# A helical minibinder against a STAS domain

The starting design was a 66-residue minibinder that laid two helices across a largely helical face of its target, a STAS domain-containing protein.

Target sequence: MRIDLTQTDVHLVARLSGRMTFADHGLFRKMLDGIRSDGVKSCVFDLAGLDAIDSSGLGMLMLAIEDARKGGWSLTVANAVGPVRQLLQLSRLDQMLKVA

Starting binder sequence: SESAKPRRRMEELLEEFDRKIDKGEKELEEEEEEEEEEEEKEFLEKLRRLFRRVVRSVIDEYDRLQ

Structure prediction before any mutation:
């Protein structure tokens, strides 16, 4: 997976591309640590470039949603398509995001 | 029924998740430097607890729809 970050003031867009799997846990953890340390108040995970996600990737998104809730910053998960979108709908991730 | 397919898929995701996490934790114990190992272990444990909680809740919701 690649992560492309664009930050303007307290707003961050994280563009996720490729395949989000267990191998990406270190990269993803470091991104979340950066959000906490850099004073981000809102973040968008843009999934338009994400071709695949497995159970570990899904769990990492759930963890990010929980971190946003506990940290008081807003998180939007956007532009999921194809099999990625279907998995997010199956897991009811969209319902988790309504509270965030 | 249609609610049985989503439930079965969620159970499969839970089983896949458990296998991948267990394998990944074993590999971390064998190859990581002490400091990075601890940070990643803590992250994986949070991931395990949260994923199991959320997926179990979704499975329970599908059971109510049957």
């Amino acid at each position: 997976m690649r992560i492309d970050l664009t930050q303007t003031d307290v707003h961050l867009v994280a563009r996720l591309s490729g395949r989000m799997t267990f191998a990406d846990h270190g990269l993803f953890r470091k991104m979340l640590d950066g959000i906490r340390s850099d004073g981000v108040k809102s973040c968008v995970f843009d999934l338009a470039g994400l071709d695949a996600i497995d159970s570990s990737g899904l769990g990492m998104l759930m963890l990010a949603i929980e971190d946003a809730r506990k940290g008081g910053w807003s998180l939007t998960v956007a532009n999921a398509v194809g099999p990625v979108r279907q998995l997010l709908q199956l897991s009811r991730l969209d319902q988790m995001l309504k509270v965030a | 029924s249609e609610s049985a397919k989503p439930r079965r898929r969620m159970e499969e995701l839970l089983e896949e998740f458990d296998r991948k996490i267990d394998k990944g934790e074993k590999e971390l114990e064998e190859e990581e430097e002490e400091e990075e190992e601890e940070e990643e272990k803590e992250f994986l444990e949070k991931l395990r607890r949260l994923f199991r909680r959320v997926v179990r809740s979704v499975i329970d919701e599908y059971d109510r729809l049957q």

The binder's first helix ran from the target's Leu90, past Ser55, to Phe22. The second covered a hydrophobic strip around the target's Gly59, Met62 and Leu63, with Arg29 at one end and Arg92 at the other. Every structure and effect described here came from computational prediction, and none was measured. Substitutions always refer to the binder.

## Around the target's Ser55 and Phe22

The first candidate, E16K with E61I, ranked worse than the starting design. The binder's Glu16 had hydrogen-bonded to both the side chain and backbone of the target's Ser55, while Glu61 only grazed Arg92. The variant could not be placed reliably. Losing the Ser55 bonds was a plausible cause, although the substitutions were not separated.

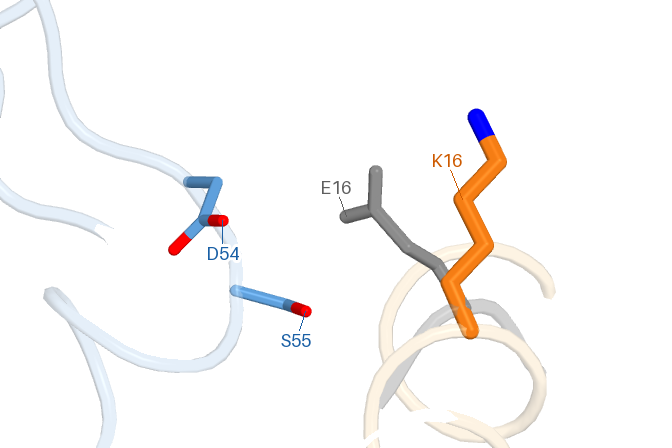
E16K beside the target's Asp54 and Ser55, with the old side chain in gray, the new one in orange and target residues in blue. The close-ups each come from a single predicted structure, whose polar contacts are dashed; the description keeps to bonds found in a majority of the models.

K20Y with L50V came out ahead in the prediction and became the working design. The binder's Lys20 had formed a salt bridge with the target's Asp54, whereas the tyrosine lay against both Asp54 and Phe22. On the second helix, Val50 kept the leucine's contacts with the target's Met62 and Leu63 but no longer reached Glu66. The ring's broader surface may have helped, but the credit belonged to the pair.

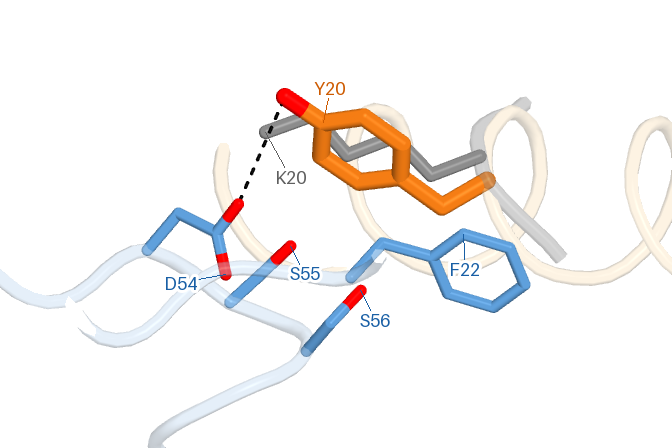
K20Y with the target's Phe22, Asp54, Ser55 and Ser56.

## The ends of the second helix

Combining E40Q and K46Q was predicted to be deleterious. The binder's Glu40 had hydrogen-bonded to the target's His25, but glutamine merely brushed His25 and Arg29. Gln46 rested on the target's Leu63 as the lysine had. Both positions lost a charge, and the contacts did not establish which mattered.

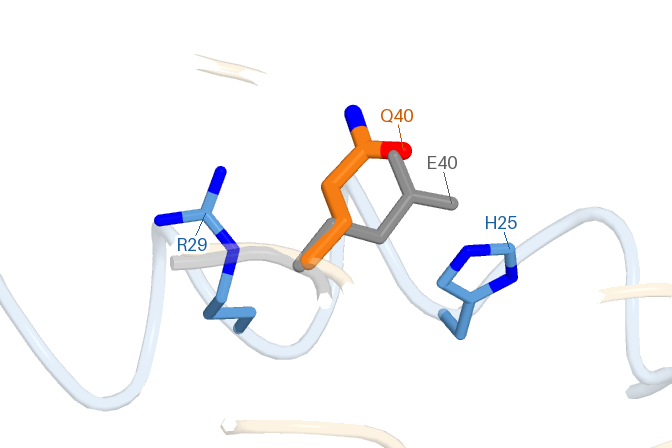
E40Q near the target's His25 and Arg29.

Predicted binding was stronger with L44F and L65E, and both were carried forward. Phe44 met the same target residues as the leucine, Phe22 and His25, now ring against ring. Leu65 had made no lasting contact, while Glu65 formed a salt bridge with the target's Arg92. Nearby, the binder's Tyr62 regained a hydrogen bond to the target's Leu90 backbone, lost in the previous working design. Either substitution could have driven the gain.

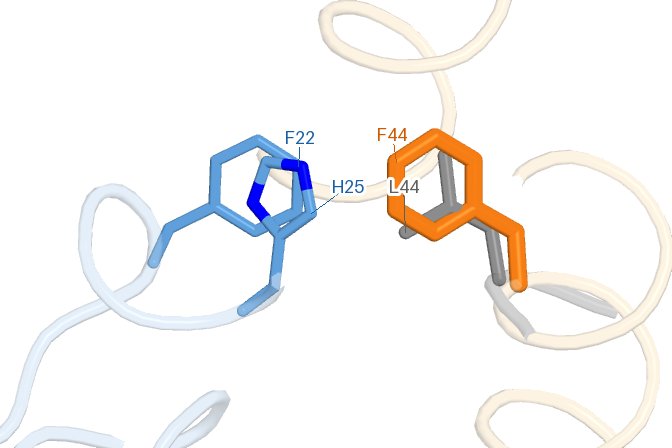
L44F beside the target's Phe22 and His25.

The candidate carrying E39R and Y62F fell behind the working design. The binder's Glu39 had paired with the target's Arg29, so arginine brought two positive charges together. Phe62, lacking a hydroxyl, lost the bond to the target's Leu90 backbone and most of its contact with Arg92. The binder's Glu40 picked up a salt bridge to Arg29, but Glu65 lost its own to Arg92. Both ends of the helix had probably suffered.

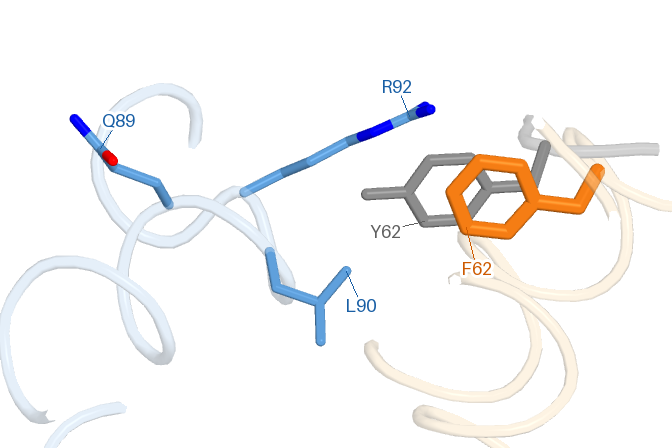
Y62F near the target's Gln89, Leu90 and Arg92.

## Beside the target's Asp54 and His25

Y20Q together with E65N ranked worse. Gln20 still touched the target's Phe22 and replaced the ring's contact on Asp54 with hydrogen bonds to Asp54, Ser55 and Ser56. However, the binder's Glu16 lost its bonds to Ser55, and neutral Asn65 gave up the Arg92 salt bridge. The new hydrogen bonds apparently did not make up for these losses.

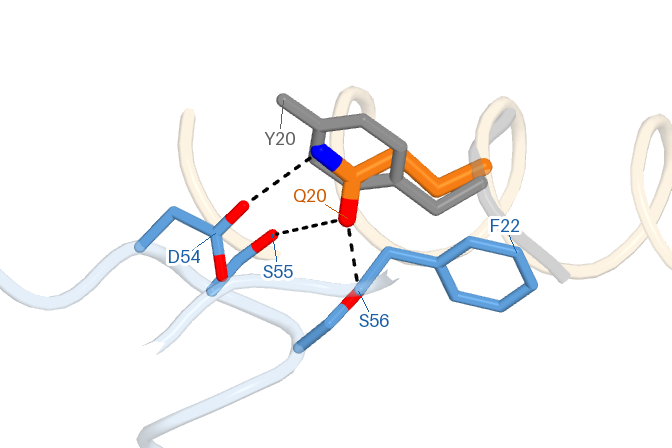
Y20Q among the target's Phe22, Asp54, Ser55 and Ser56.

The pair E40S and F44R was predicted to be tolerated, leaving the working design unchanged. Ser40 lost the hydrogen bond to the target's His25 and scarcely reached Arg29. Arg44 lay along the target's Phe22 and His25, as the phenylalanine had, and supplied its own bond to His25. This may have been compensation, and it suggested that position 44 did not strictly need a ring.

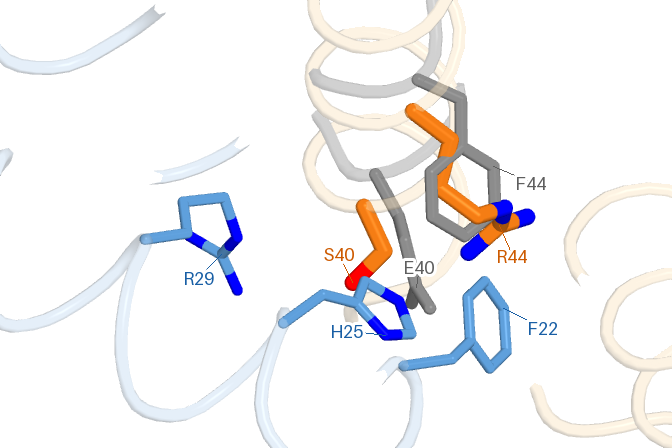
F44R and E40S with the target's Phe22, His25 and Arg29.

## The target's Leu90 and Ser91

M10E with E39R was predicted to be severely damaging, and no trustworthy placement emerged. The binder's Met10 had nestled against the target's Leu90 and Ser91, likely a poor place to bury a charge. Arg39 again removed a partner for the target's Arg29, so the blame could not be assigned to position 10 alone.

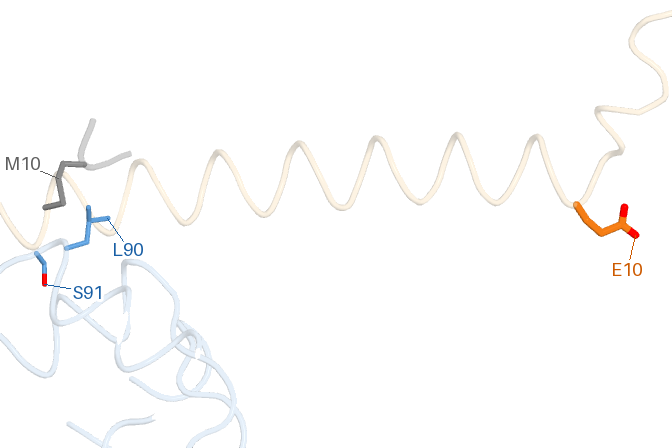
M10E beside the target's Leu90 and Ser91, with the variant superimposed on the earlier design's pose.

M10N with G24L ranked far worse, again without a dependable pose. Asparagine offered a short polar group where methionine had covered the target's Leu90 and Ser91. Leucine added bulk where the binder's Gly24 had only skimmed the target's Phe22. Both candidates altering Met10 thus pointed to a need for a hydrophobic side chain, though neither isolated it.

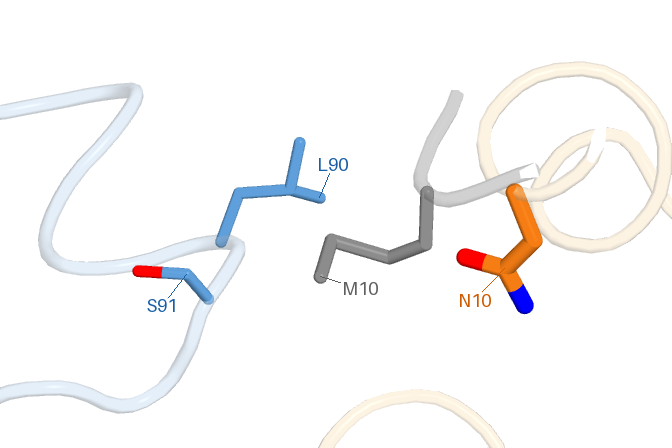
M10N overlaid on the earlier design's pose, next to the target's Leu90 and Ser91.

On its own, V58Y gave weaker predicted binding. The valine had touched the target's Ser91 and Arg92, but the tyrosine kept only Arg92. The binder's Tyr62 also lost its hold on the Leu90 backbone and Arg92, and Pro6 left Leu90. The ring was probably too large for this corner.

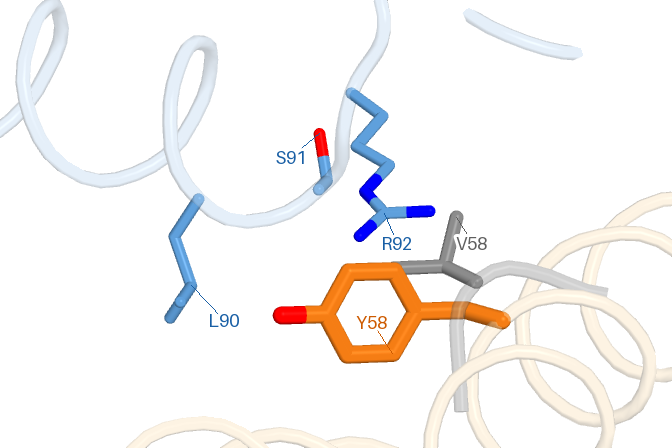
V58Y with the target's Leu90, Ser91 and Arg92.

## Along the hydrophobic strip

V54I ranked about level with the working design and was not kept. Isoleucine sat on the target's Met62 and Met96 just as valine had, and its extra carbon found no new partner.

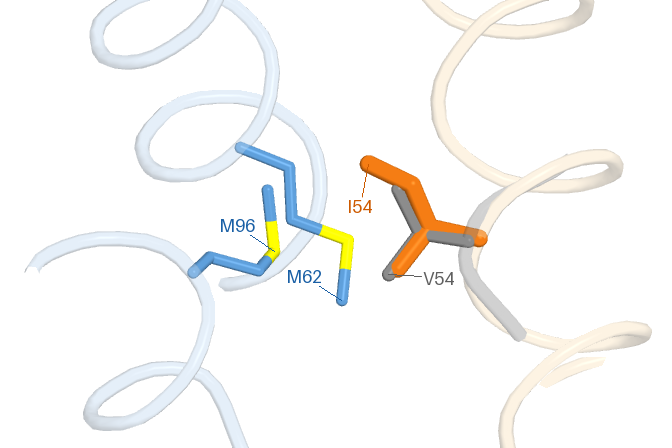
V54I against the target's Met62 and Met96.

K46R was predicted to be neutral and was also set aside. Arginine preserved the lysine's contact with the target's Leu63 and added a salt bridge to Asp67. An ion pair at the edge of an interface competes with water, which may explain why it brought no clear gain.

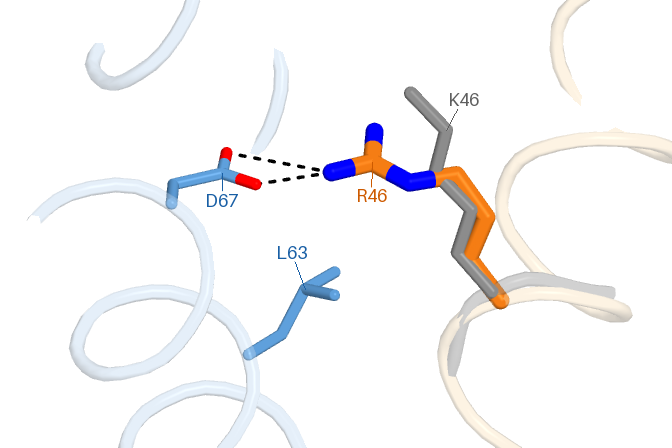
K46R near the target's Leu63 and Asp67.

## The target's Ser55 and Ser56

The F17T candidate came out behind in the prediction. The binder's Phe17 had covered the target's Ser55 and Ser56 while hydrogen-bonding to Ser55 through the backbone. Threonine made a hydrogen bond to Ser55 but lost the packing. The binder's Glu16 also lost its bond to the Ser55 backbone, and Tyr20 left Asp54, suggesting that the ring helped seat its neighbors.

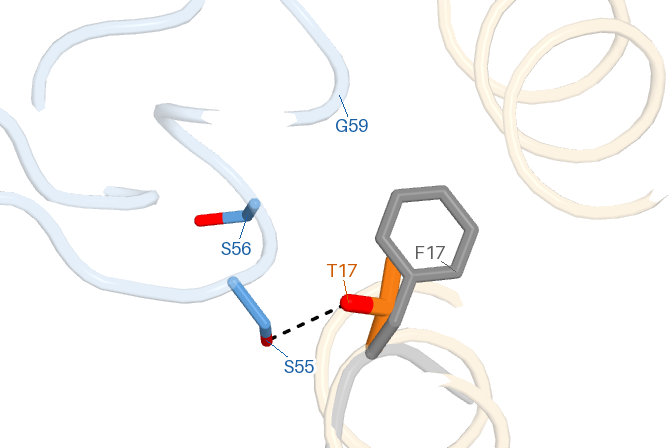
F17T with the target's Ser55, Ser56 and Gly59.

Predicted binding was weaker with E16R. Arginine hardly touched the target's Ser55, where glutamate had been hydrogen-bonded, and the binder's Tyr20 again left Asp54. Together with the earlier lysine, this suggested that the site wanted a hydrogen-bond acceptor, even with the target's acidic Asp54 next door.

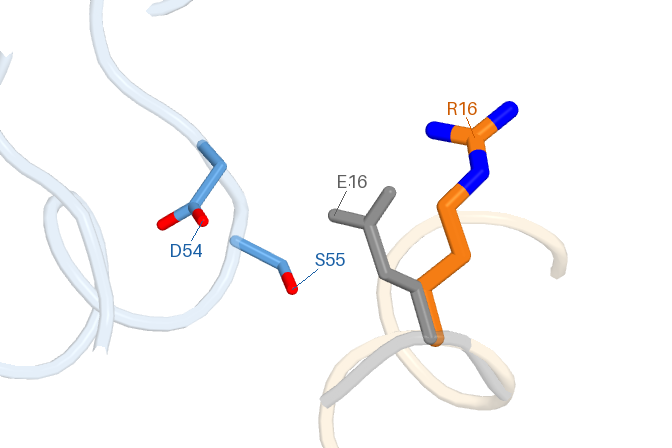
E16R beside the target's Asp54 and Ser55.

## The target's Met96, Arg29 and Ser56

V54T made no appreciable difference to the ranking, so valine stayed. Threonine has much the same branched shape and kept the contacts with the target's Met62 and Met96. Compact, branched side chains seemed interchangeable here, even with a hydroxyl.

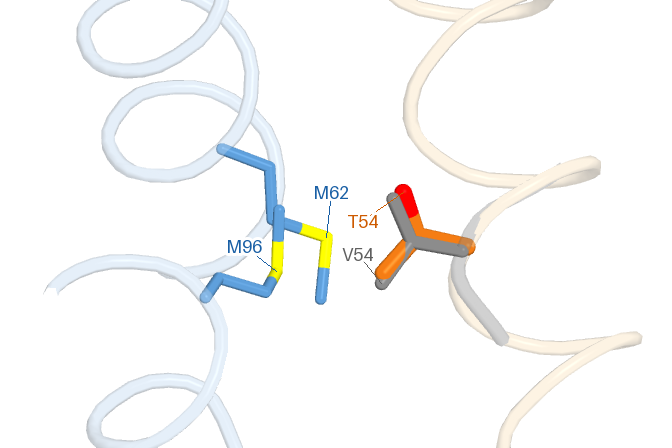
V54T against the target's Met62 and Met96.

E40D was predicted to be beneficial and joined the working design. The glutamate had hydrogen-bonded to the target's His25, whereas aspartate formed a salt bridge with Arg29. The shorter side chain presumably positioned its charge better for the arginine, something neither neutral glutamine nor serine could offer.

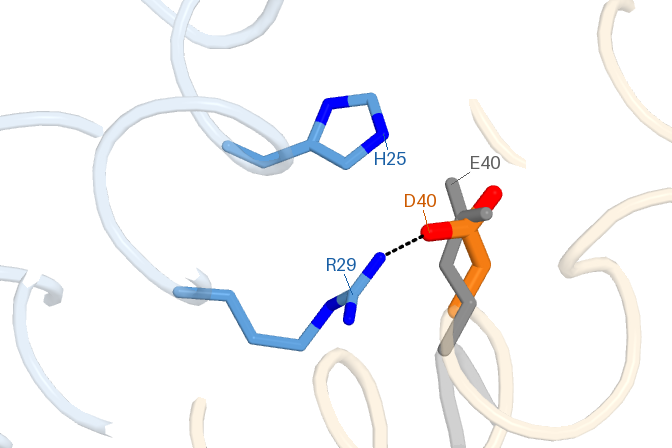
E40D with the target's His25 and Arg29.

With F17N, the design ranked far worse. Asparagine retained the backbone hydrogen bond to the target's Ser55 and added a bond to Ser56, but lost the ring's packing against both. The binder's Ile21 also came away from the target's Phe22, and Val50 from Leu63. As with threonine, polar contacts appeared to be a poor exchange for a broad nonpolar surface.

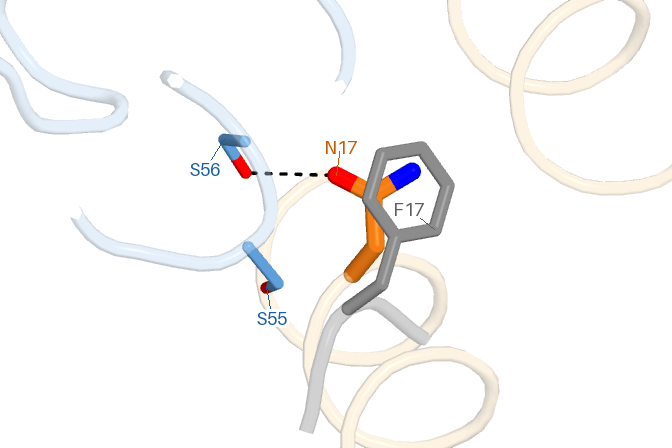
F17N beside the target's Ser55 and Ser56.

## What the target wants from a binder

The best design carried K20Y, E40D, L44F, L50V and L65E. It ranked far better than the start, with a confidently predicted interface.

Final binder sequence: SESAKPRRRMEELLEEFDRYIDKGEKELEEEEEEEEEEEDKEFFEKLRRVFRRVVRSVIDEYDREQ

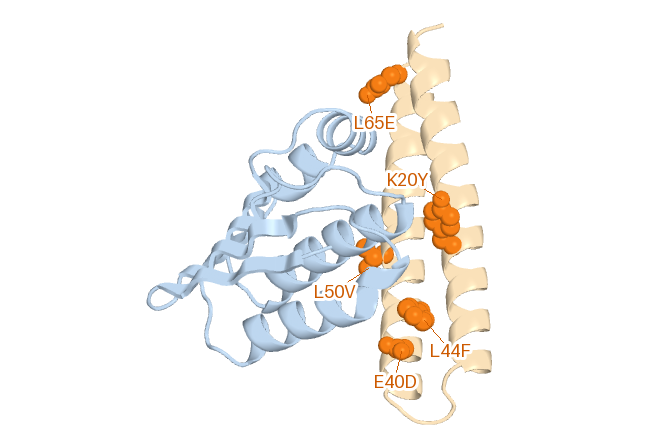
The final complex, with the target in pale blue, the binder in pale orange and side chains that differ from the start as orange spheres.

On the binder's first helix, the predictions favored an acceptor, Glu16, for the target's Ser55 and a large nonpolar ring, Phe17, over Ser55 and Ser56. Hydrophobic Met10 against the target's Leu90 and Tyr20 beside Asp54 were also favored, though only in paired changes.

On the second helix, the binder's Phe43, Leu47 and Phe51 covered the hydrophobic strip but were never varied. Compact side chains suited positions 50, 54 and 58, while position 44 accommodated a ring or a long chain along the target's Phe22 and His25. The favored design placed acids at both ends: Glu39 and Asp40 for the target's Arg29, and Glu61 and Glu65 for Arg92. Its Tyr62 supplied a hydroxyl to the target's Leu90 backbone.

The predictions argued against positive charge at binder position 16, small polar residues at 17 and a bulky ring at 58. Less directly, they disfavored polar residues at 10 and arginine at 39. An added hydrogen bond or salt bridge was not by itself enough to improve predicted binding.